Editing a minibinder against thymidylate kinase

The target is thymidylate kinase from Lactococcus lactis subsp. cremoris.

Target sequence: MNGILISLEGPDGAGKTTVLQEILPEIQKMKREVVPTREPGGVRVAEEIRQIILDPKNTEIDSKTELMLFEAARRLHMQEKMLPALRAGKVVIVDRFIDSSVAYQGYGRDLGVEVVDWLNYFATDGLKPDLTLYFDIDTDVALERIMKNRADEVNRLDLERAEMHRKVREGYLEIVAKEPERFVKIDASQSLEKVVADTLEVLKKRFVSEF

Starting binder: MSPLERKLFRFPWLDLDDEEDREVIKKAVIYMLKNPDDDDDDGGISEEEQERLKQILKNLDPEALDELE

Folding the sequences together gives this model.
């Protein structure tokens, strides 16, 4: 595969999407064309699957069905958008990929890491990122940040979300420990400015020939 | 986790710094406010929970709240 695959991962409150938007102008200066994308979604049918998952009327979607829908969306997205771009020698930057399913469904929904790893392998034919940027944030810091973006009256709600956030973060930290060559951990508790600077430093050092 | 919280946080993988993902939460809040008696395992939502949802909607999209009232 001639291209470069970079994934962004992290729990809610890490500011991952905002960081991506802030770094895009700099990474688009790379010699290769940069293709930003996201999961679930990124292509028409995968976006339709995303809408099925997110429709509040679809309360009958259980954790296993959710996982299978994510993996179906992933297969479509990979075949239609990611692989063609990678074969063309482009840089693909995907906002969430295989590690999200392990962290959120394997650990967070308690479906089991082995099952999710097998489904990821089946869906992707073993495609893995060349680099995964993991945006790490302590649960208490993440909840405080989330509250600043919403009404102050959600304090008890934020406490119960803390348990899911902790499970997901623990899951990510386990994944990072298993594949330390693929991951770079970014301290997302820092200011946006510092997180963006750290992210760009990692990218410029890892892919120095591309800048 | 309360029934309201389970409905709102079914999707912990959403990134709330993303406008499109905040729209998902807004749509879920609007749906629950329009269907307070909907039985989805835990019964409907109480008047106290409805007021809490209205406050959340007011912060997300006050125009949408005005249209409901």
């Amino acid at each position: 595969m001639n291209g470069i695959l970079i994934s962004l991962e992290g729990p809610d409150g890490a500011g991952k999407t905002t960081v991506l938007q802030e770094i895009l102008p700099e990474i688009q200066k790379m010699k290769r064309e940069v293709v930003p994308t996201r999961e679930p979604g990124g292509v028409r049918v995968a976006e339709e699957i995303r809408q099925i998952i997110l429709d509040p009327k679809n309360t009958e979607i259980d954790s296993k069905t959710e996982l299978m829908l994510f993996e179906a969306a992933r297969r479509l997205h990979m075949q239609e958008k990611m692989l063609p771009a990678l074969r063309a020698g482009k840089v693909v930057i995907v906002d969430r990929f295989i590690d999200s399913s392990v962290a959120y469904q394997g650990y967070g929904r308690d479906l089991g890491v082995e099952v999710v790893d097998w489904l990821n392998y089946f869906a992707t034919d073993g495609l893995k990122p060349d680099l995964t940027l993991y945006f790490d944030i302590d649960t208490d810091v993440a909840l405080e940040r989330i509250m600043k973006n919403r009404a102050d009256e959600v304090n008890r709600l934020d406490l119960e979300r803390a348990e899911m956030h902790r499970k997901v973060r623990e899951g990510y930290l386990e994944i990072v420990a298993k594949e330390p060559e693929r991951f770079v951990k970014i301290d997302a508790s820092q200011s946006l400015e510092k997180v963006v600077a750290d992210t760009l430093e990692v990218l410029k050092k890892r892919f120095v020939s591309e800048f | 986790m309360s029934p309201l919280e389970r409905k709102l946080f079914r999707f912990p993988w959403l990134d709330l710094d993303d406008e499109e993902d905040r729209e998902v939460i807004k749509k879920a809040v609007i749906y629950m406010l329009k269907n307070p008696d909907d039985d989805d395992d835990d019964g409907g939502i109480s008047e106290e929970e409805q007021e809490r949802l209205k406050q959340i909607l007011k912060n997300l999209d006050p125009e949408a709240l005005d249209e409901l009232e």

Every structure here, and every gain, loss or tie in binding, is computed rather than measured.

Q: In the first round, binder loop residue W13 rests against target P40, L54, F70 and Y104, and its backbone hydrogen-bonds to target R96. Is the design predicted to bind worse after W13→M?

A: No, it is predicted to bind about the same, and W13 stays. The variant cannot be placed reliably on the target, so whether methionine fills the same space is unknown.

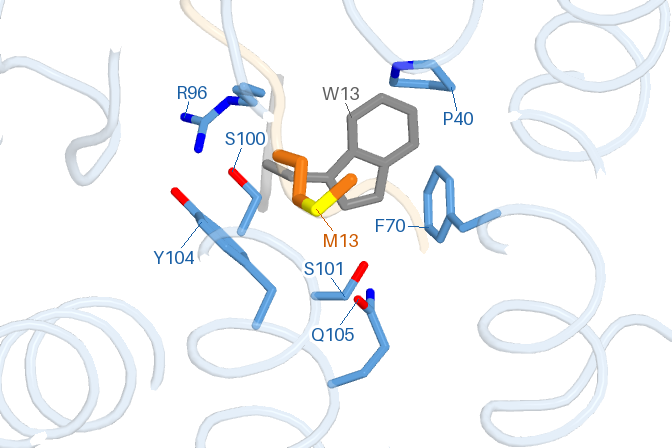
W13→M near target P40, F70, R96 and Y104, with the old side chain gray, the new one orange and target residues blue. Throughout, dashed lines are the polar contacts of just the one model drawn; the discussion ignores those that don't recur across predictions.

Q: E5, in binder helix 1, forms a salt bridge with target R156 and touches target L157 and the like-charged E160. Is it true that E5→D would leave binding unaffected?

A: Yes, predicted binding is essentially unaffected, and E5 stays. The shorter aspartate loses the bridge and packing but remains near target E160. New hydrogen bonds from the binder's backbone to target R150 and R161 may compensate.

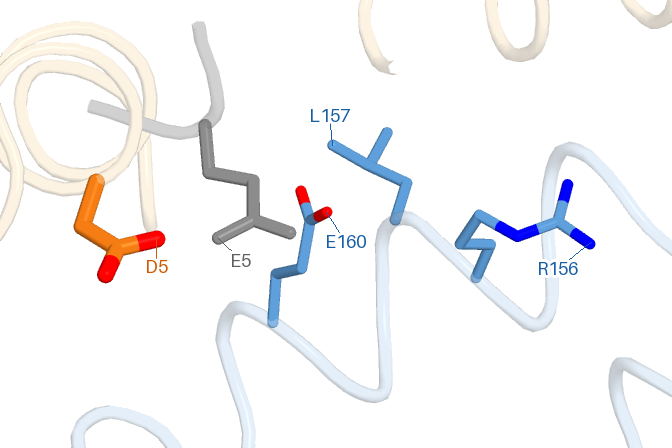
E5→D with target R156, L157 and E160.

Q: Q55, in binder helix 3, has no lasting contact with the target. Does the Q55→H variant bind more tightly than the best design so far?

A: No, just as tightly in the model, so the edit is dropped. Histidine only grazes target R150 and E153, probably too lightly to matter.

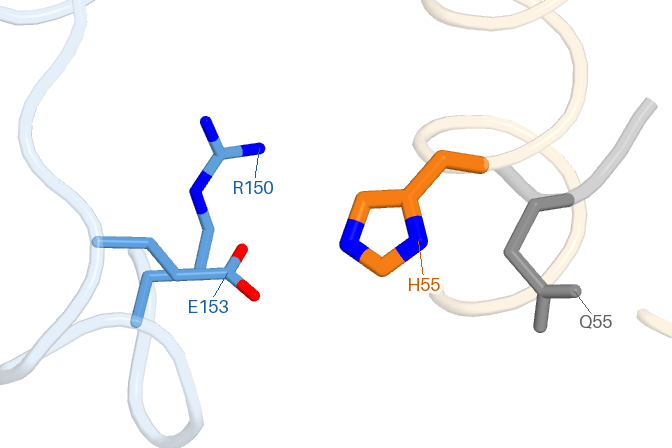
Q55→H with target R150 and E153.

Q: R10, in binder helix 1, hydrogen-bonds through its backbone to target R109. Up, down or flat: predicted binding after R10→Y?

A: Flat, and R10 stays. Tyrosine lies against target E66, Y104, R109 and M164, and hydrogen-bonds to target Q105 and the Y104 backbone. However, the binder shifts and its W13 leaves target P40, so gains and losses may cancel.

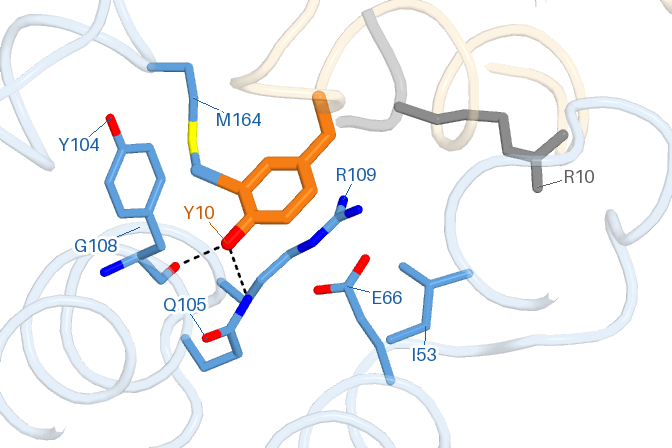
R10→Y with target E66, Y104, Q105, R109 and M164.

Q: Binder E5 still pairs with target R156 beside the acidic target E160. Is the binder predicted to be worse after E5→Q than the best design so far?

A: Yes, slightly worse, and the edit is dropped. Glutamine removes the charge behind both the attraction and the repulsion, but without a dependable model of the complex the cause remains open.

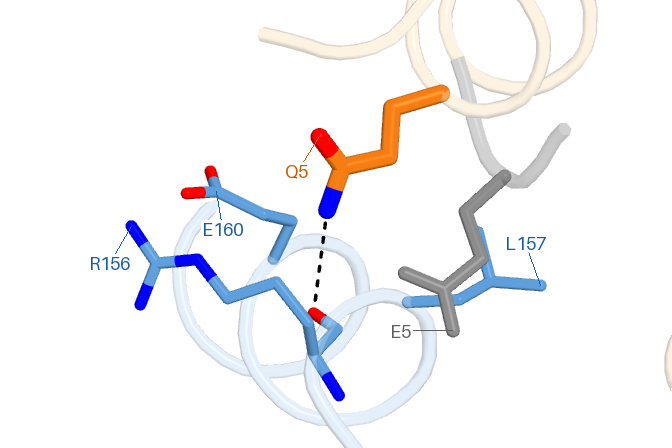
E5→Q with target R156, L157 and E160.

Q: Binder Q55 still has no steady target partner. Would adding a negative charge with Q55→E leave binding unaffected?

A: Yes, computed binding is essentially unchanged, and Q55 stays. Glutamate sits near the like-charged target E153, while contacts elsewhere both form and break. Both ties suggest that this position contributes little.

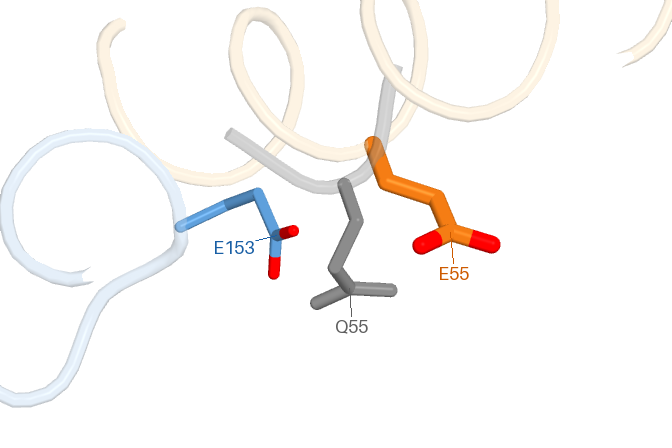
Q55→E with target E153.

Q: N59, also in binder helix 3, makes no consistent target contact. Does the N59→V variant bind more tightly than the best design so far?

A: No, it is predicted to bind less tightly, so N59 stays. No trustworthy bound arrangement emerges to explain this. Valine's branched side chain generally suits helices poorly, which is one possible cause.

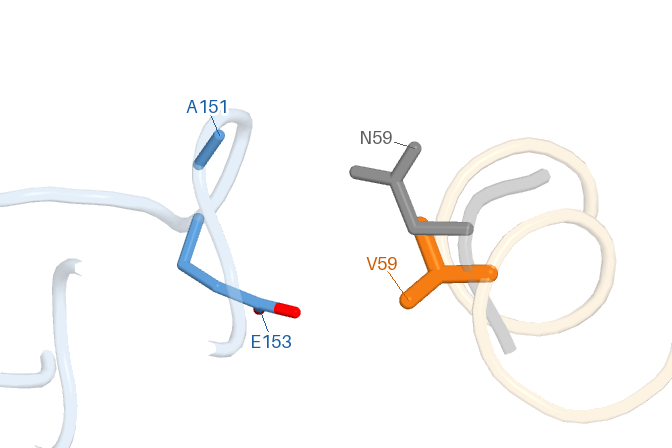
N59→V with target A151 and E153.

Q: Binder loop residue D17 touches target G15 and T17 and hydrogen-bonds to both the backbone and side chain of target T18. Up, down or flat: predicted binding after D17→N?

A: Down, so D17 stays. The variant's placement is uncertain, but a charged carboxylate plausibly accepts hydrogen bonds from backbone NH and hydroxyl groups better than a neutral amide does.

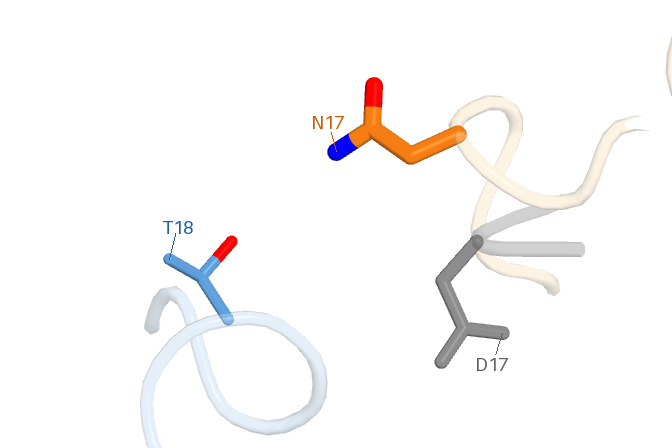
D17→N with target T18, the old binder laid onto the new pose.

Q: V24, in binder helix 2, leans on target L54. Is the binder worse after V24→T than the best design so far?

A: No, it is predicted to bind slightly better, and the edit is carried forward. Threonine, similar in shape, still meets target L54, while binder W13 gains contact with target R50 and binder A28 with target P56. The benefit may come from this subtle resettling.

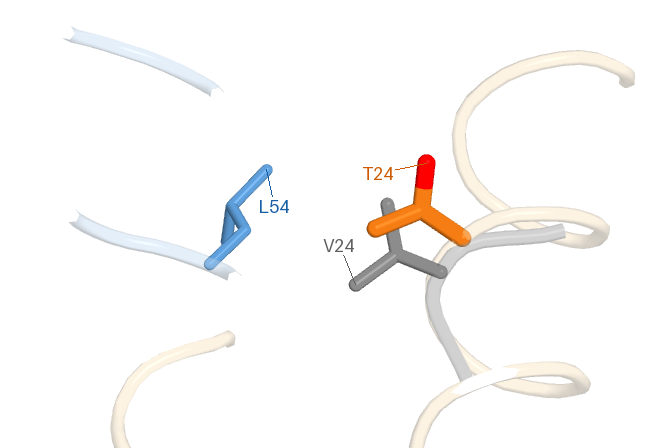
V24→T with target L54.

Q: E20, in binder helix 2, forms a salt bridge with target R38 near the acidic target E47. Is it true that E20→D would leave binding unaffected?

A: No, predicted binding drops, and E20 stays. Aspartate keeps the bridge, but the backbone of binder F9 loses its hydrogen bond to target R109. Reaching the same partner with a shorter side chain may pull the binder into a poorer position.

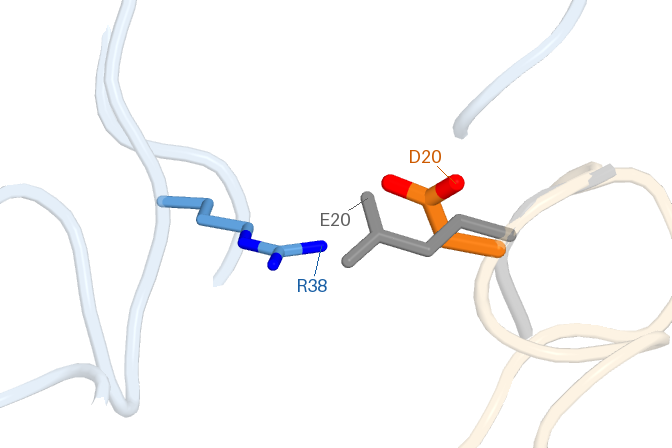
E20→D with target R38.

Q: Binder loop residue D41 has no regular partner on the target. Does the D41→V variant bind more tightly than the best design so far?

A: No, just as tightly by prediction, and D41 stays. Valine finds no steady partner either, which probably explains why such different chemistry matters so little.

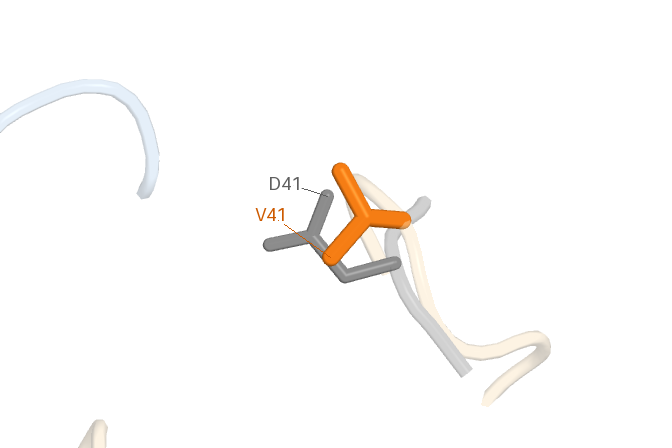
D41→V, with no target residue close enough to draw.

Q: P12, in binder helix 1, sits against target Y104 and M164. Up, down or flat: predicted binding after P12→A?

A: Up by a large margin, and the edit joins V24→T. Alanine still touches target Y104, and the binder shifts. Its F9 now meets target Y104 and G108, and its R6 replaces F9 in making a backbone hydrogen bond to target R109. Removing proline's rigid ring may let the helix settle into a better fit.

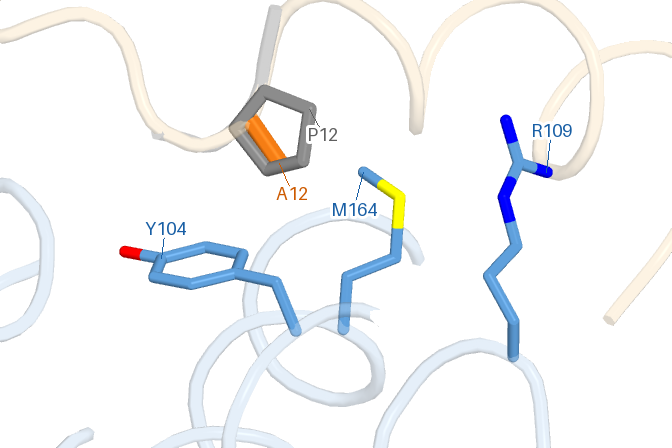
P12→A with target Y104, R109 and M164.

Q: In the shifted complex, binder E5 has no salt bridge, touches target E160 and lies near target E163, both acidic. Is the binder worse after E5→N than the best design so far?

A: No, it is predicted to bind slightly better, and the edit is kept. Asparagine contacts target E160 and M164, probably with less repulsion. Neutrality alone is no rule, since glutamine fared slightly worse in an earlier round, when there was a salt bridge to lose.

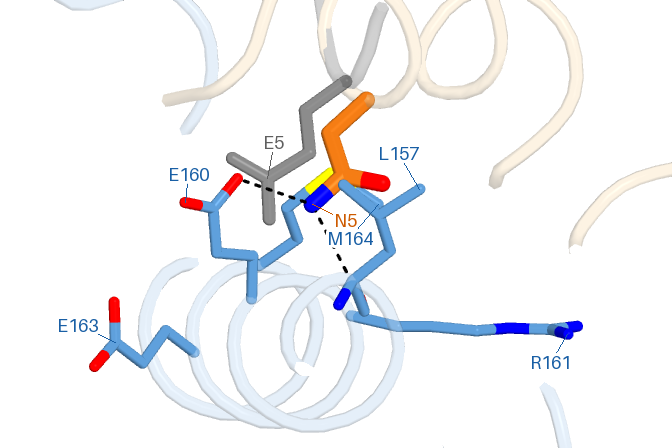
E5→N with target E160, E163 and M164.

Q: A28, in binder helix 2, touches target P56. Is it true that A28→Y would leave binding unaffected?

A: No, binding is expected to drop, so A28 stays. The much larger tyrosine still contacts only target P56, and contacts elsewhere rearrange. Its bulk may disturb the fit without reaching a new partner.

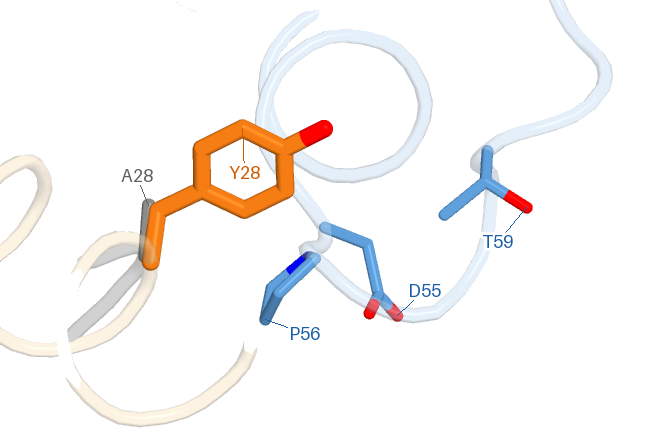
A28→Y with target D55, P56 and T59.

Q: Binder loop residue L14 nestles against target L54. Does the L14→N variant bind more tightly than the best design so far?

A: No, far less tightly in the prediction, and L14 stays. The model cannot settle on a convincing complex. A polar amide is probably a poor replacement for leucine against this hydrophobic surface.

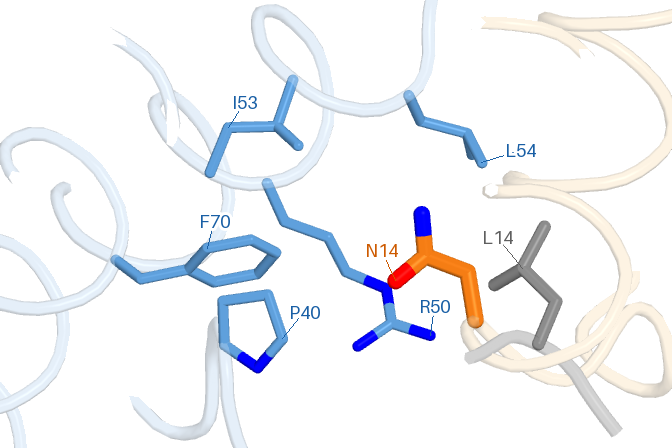
L14→N with target P40, I53, L54 and F70.

Q: Binder R10 now lies along target I53 and hydrogen-bonds to the backbone of target N58. Up, down or flat: predicted binding after R10→N?

A: Sharply down, so R10 stays. Asparagine bonds to target R109 instead, and the binder moves, losing contacts from its M1, S2 and N5 to target M164 and E160. Since tyrosine was tolerated in an earlier round, the trouble may be lost reach and packing more than lost charge.

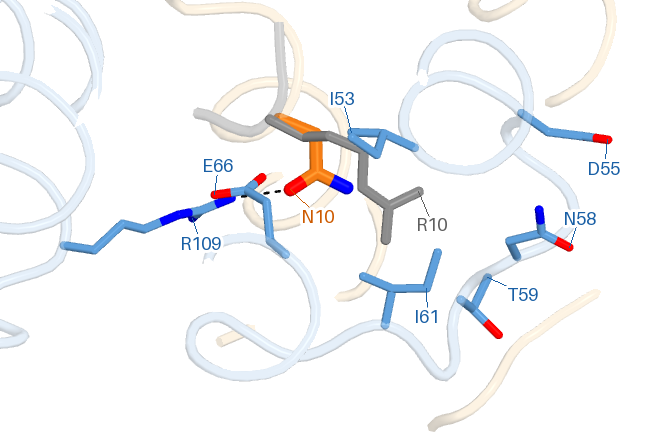
R10→N with target I53, N58 and R109.

Q: Y31, in binder helix 2, rests on target P56 and K57. Is the binder predicted to be worse after Y31→D than the best design so far?

A: Yes, slightly worse, and Y31 stays. Aspartate still touches target P56 and gains a salt bridge with target K57. That pairing may not repay the loss of the ring's broad surface and of some binder helix 1 contacts.

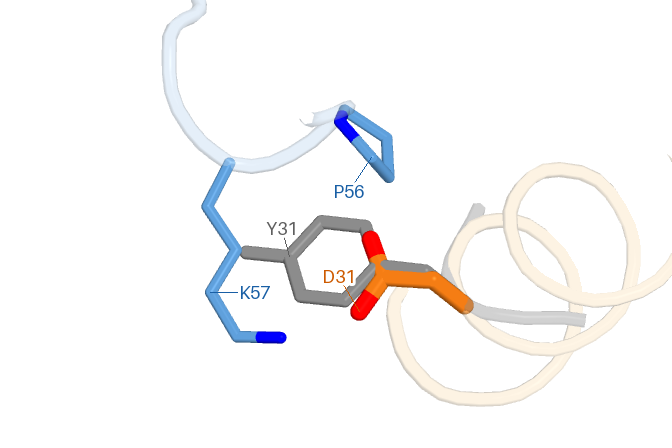
Y31→D with target P56 and K57.

Q: Binder L14 remains against target L54. Is it true that L14→M would leave binding unaffected?

A: No, computed binding drops, and the edit is discarded. Methionine keeps that contact, though binder R10 stops packing against target I53. Together with the larger loss for asparagine, this suggests that both hydrophobicity and leucine's branched shape matter.

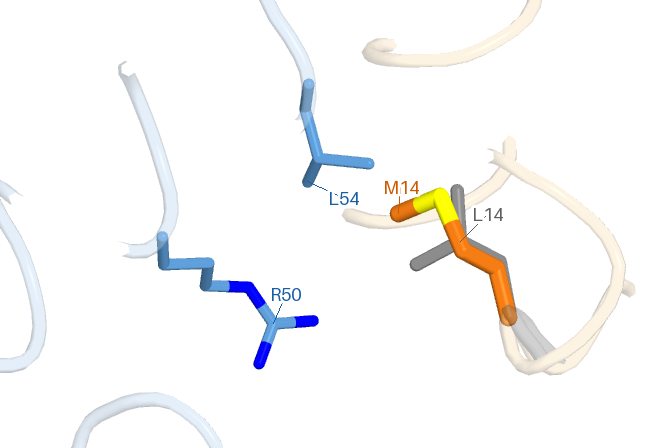
L14→M with target R50 and L54.

Q: Binder R10 still reaches target I53 and the backbone of target N58. Does the R10→K variant bind more tightly than the best design so far?

A: No, it is modelled to bind about as tightly, and R10 stays. Lysine hydrogen-bonds to the backbones of target I53 and D55 and touches target L54. Its length apparently lets it serve the same region as arginine.

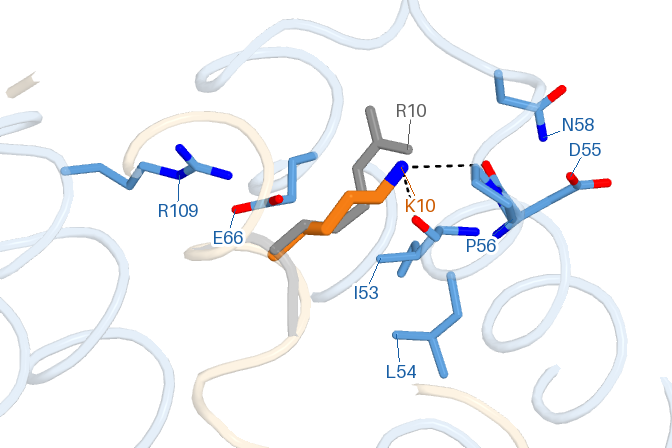
R10→K with target I53, L54, D55 and N58.

The best design overall carries V24→T, P12→A and E5→N. It is predicted to bind far better than the starting binder, with moderate confidence in the modelled interface.

Final binder: MSPLNRKLFRFAWLDLDDEEDRETIKKAVIYMLKNPDDDDDDGGISEEEQERLKQILKNLDPEALDELE

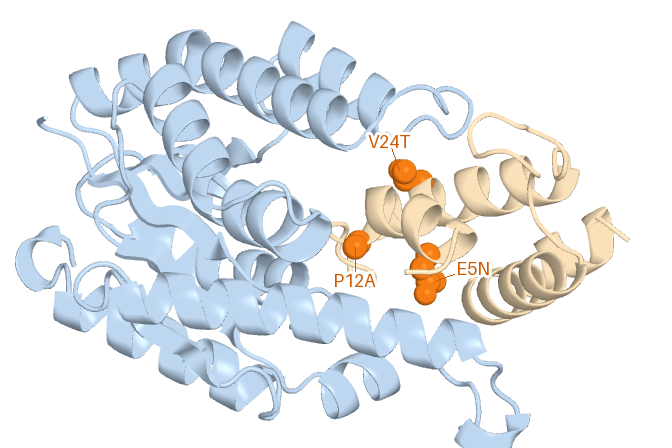
The final complex, with the target pale blue, the binder pale orange and the side chains from E5→N, P12→A and V24→T as orange spheres.

Against this target, the predictions most clearly favor alanine over proline at binder position 12. With it, the aromatic binder F9 lies against target Y104, G108, R109, M164 and V168. In that arrangement they slightly favor a small neutral amide at binder position 5, beside the acidic target E160. Binder position 10 appears to need a long or large side chain, such as arginine or lysine.

Around target L54, the predictions favor leucine at binder position 14 and, slightly, threonine at 24. Binder F11 and W13 share this patch, although methionine ties with tryptophan at 13. Near target P56, they prefer a small alanine at binder position 28 and, mildly, tyrosine at 31.

The binder's acidic residues carry much of the polar interface, with aspartate favored at 17 against target T18 and glutamate at 20 against target R38. Binder D15 pairs with target K16 and R96, and binder D21 with target R50, though no edit tests either.

The predictions argue against putting asparagine at binder position 10 or 14, methionine at 14, a neutral amide at 17, a shorter acid at 20, a bulky ring at 28 or valine at 59. The edits tried at binder positions 41 and 55 bring no predicted gain.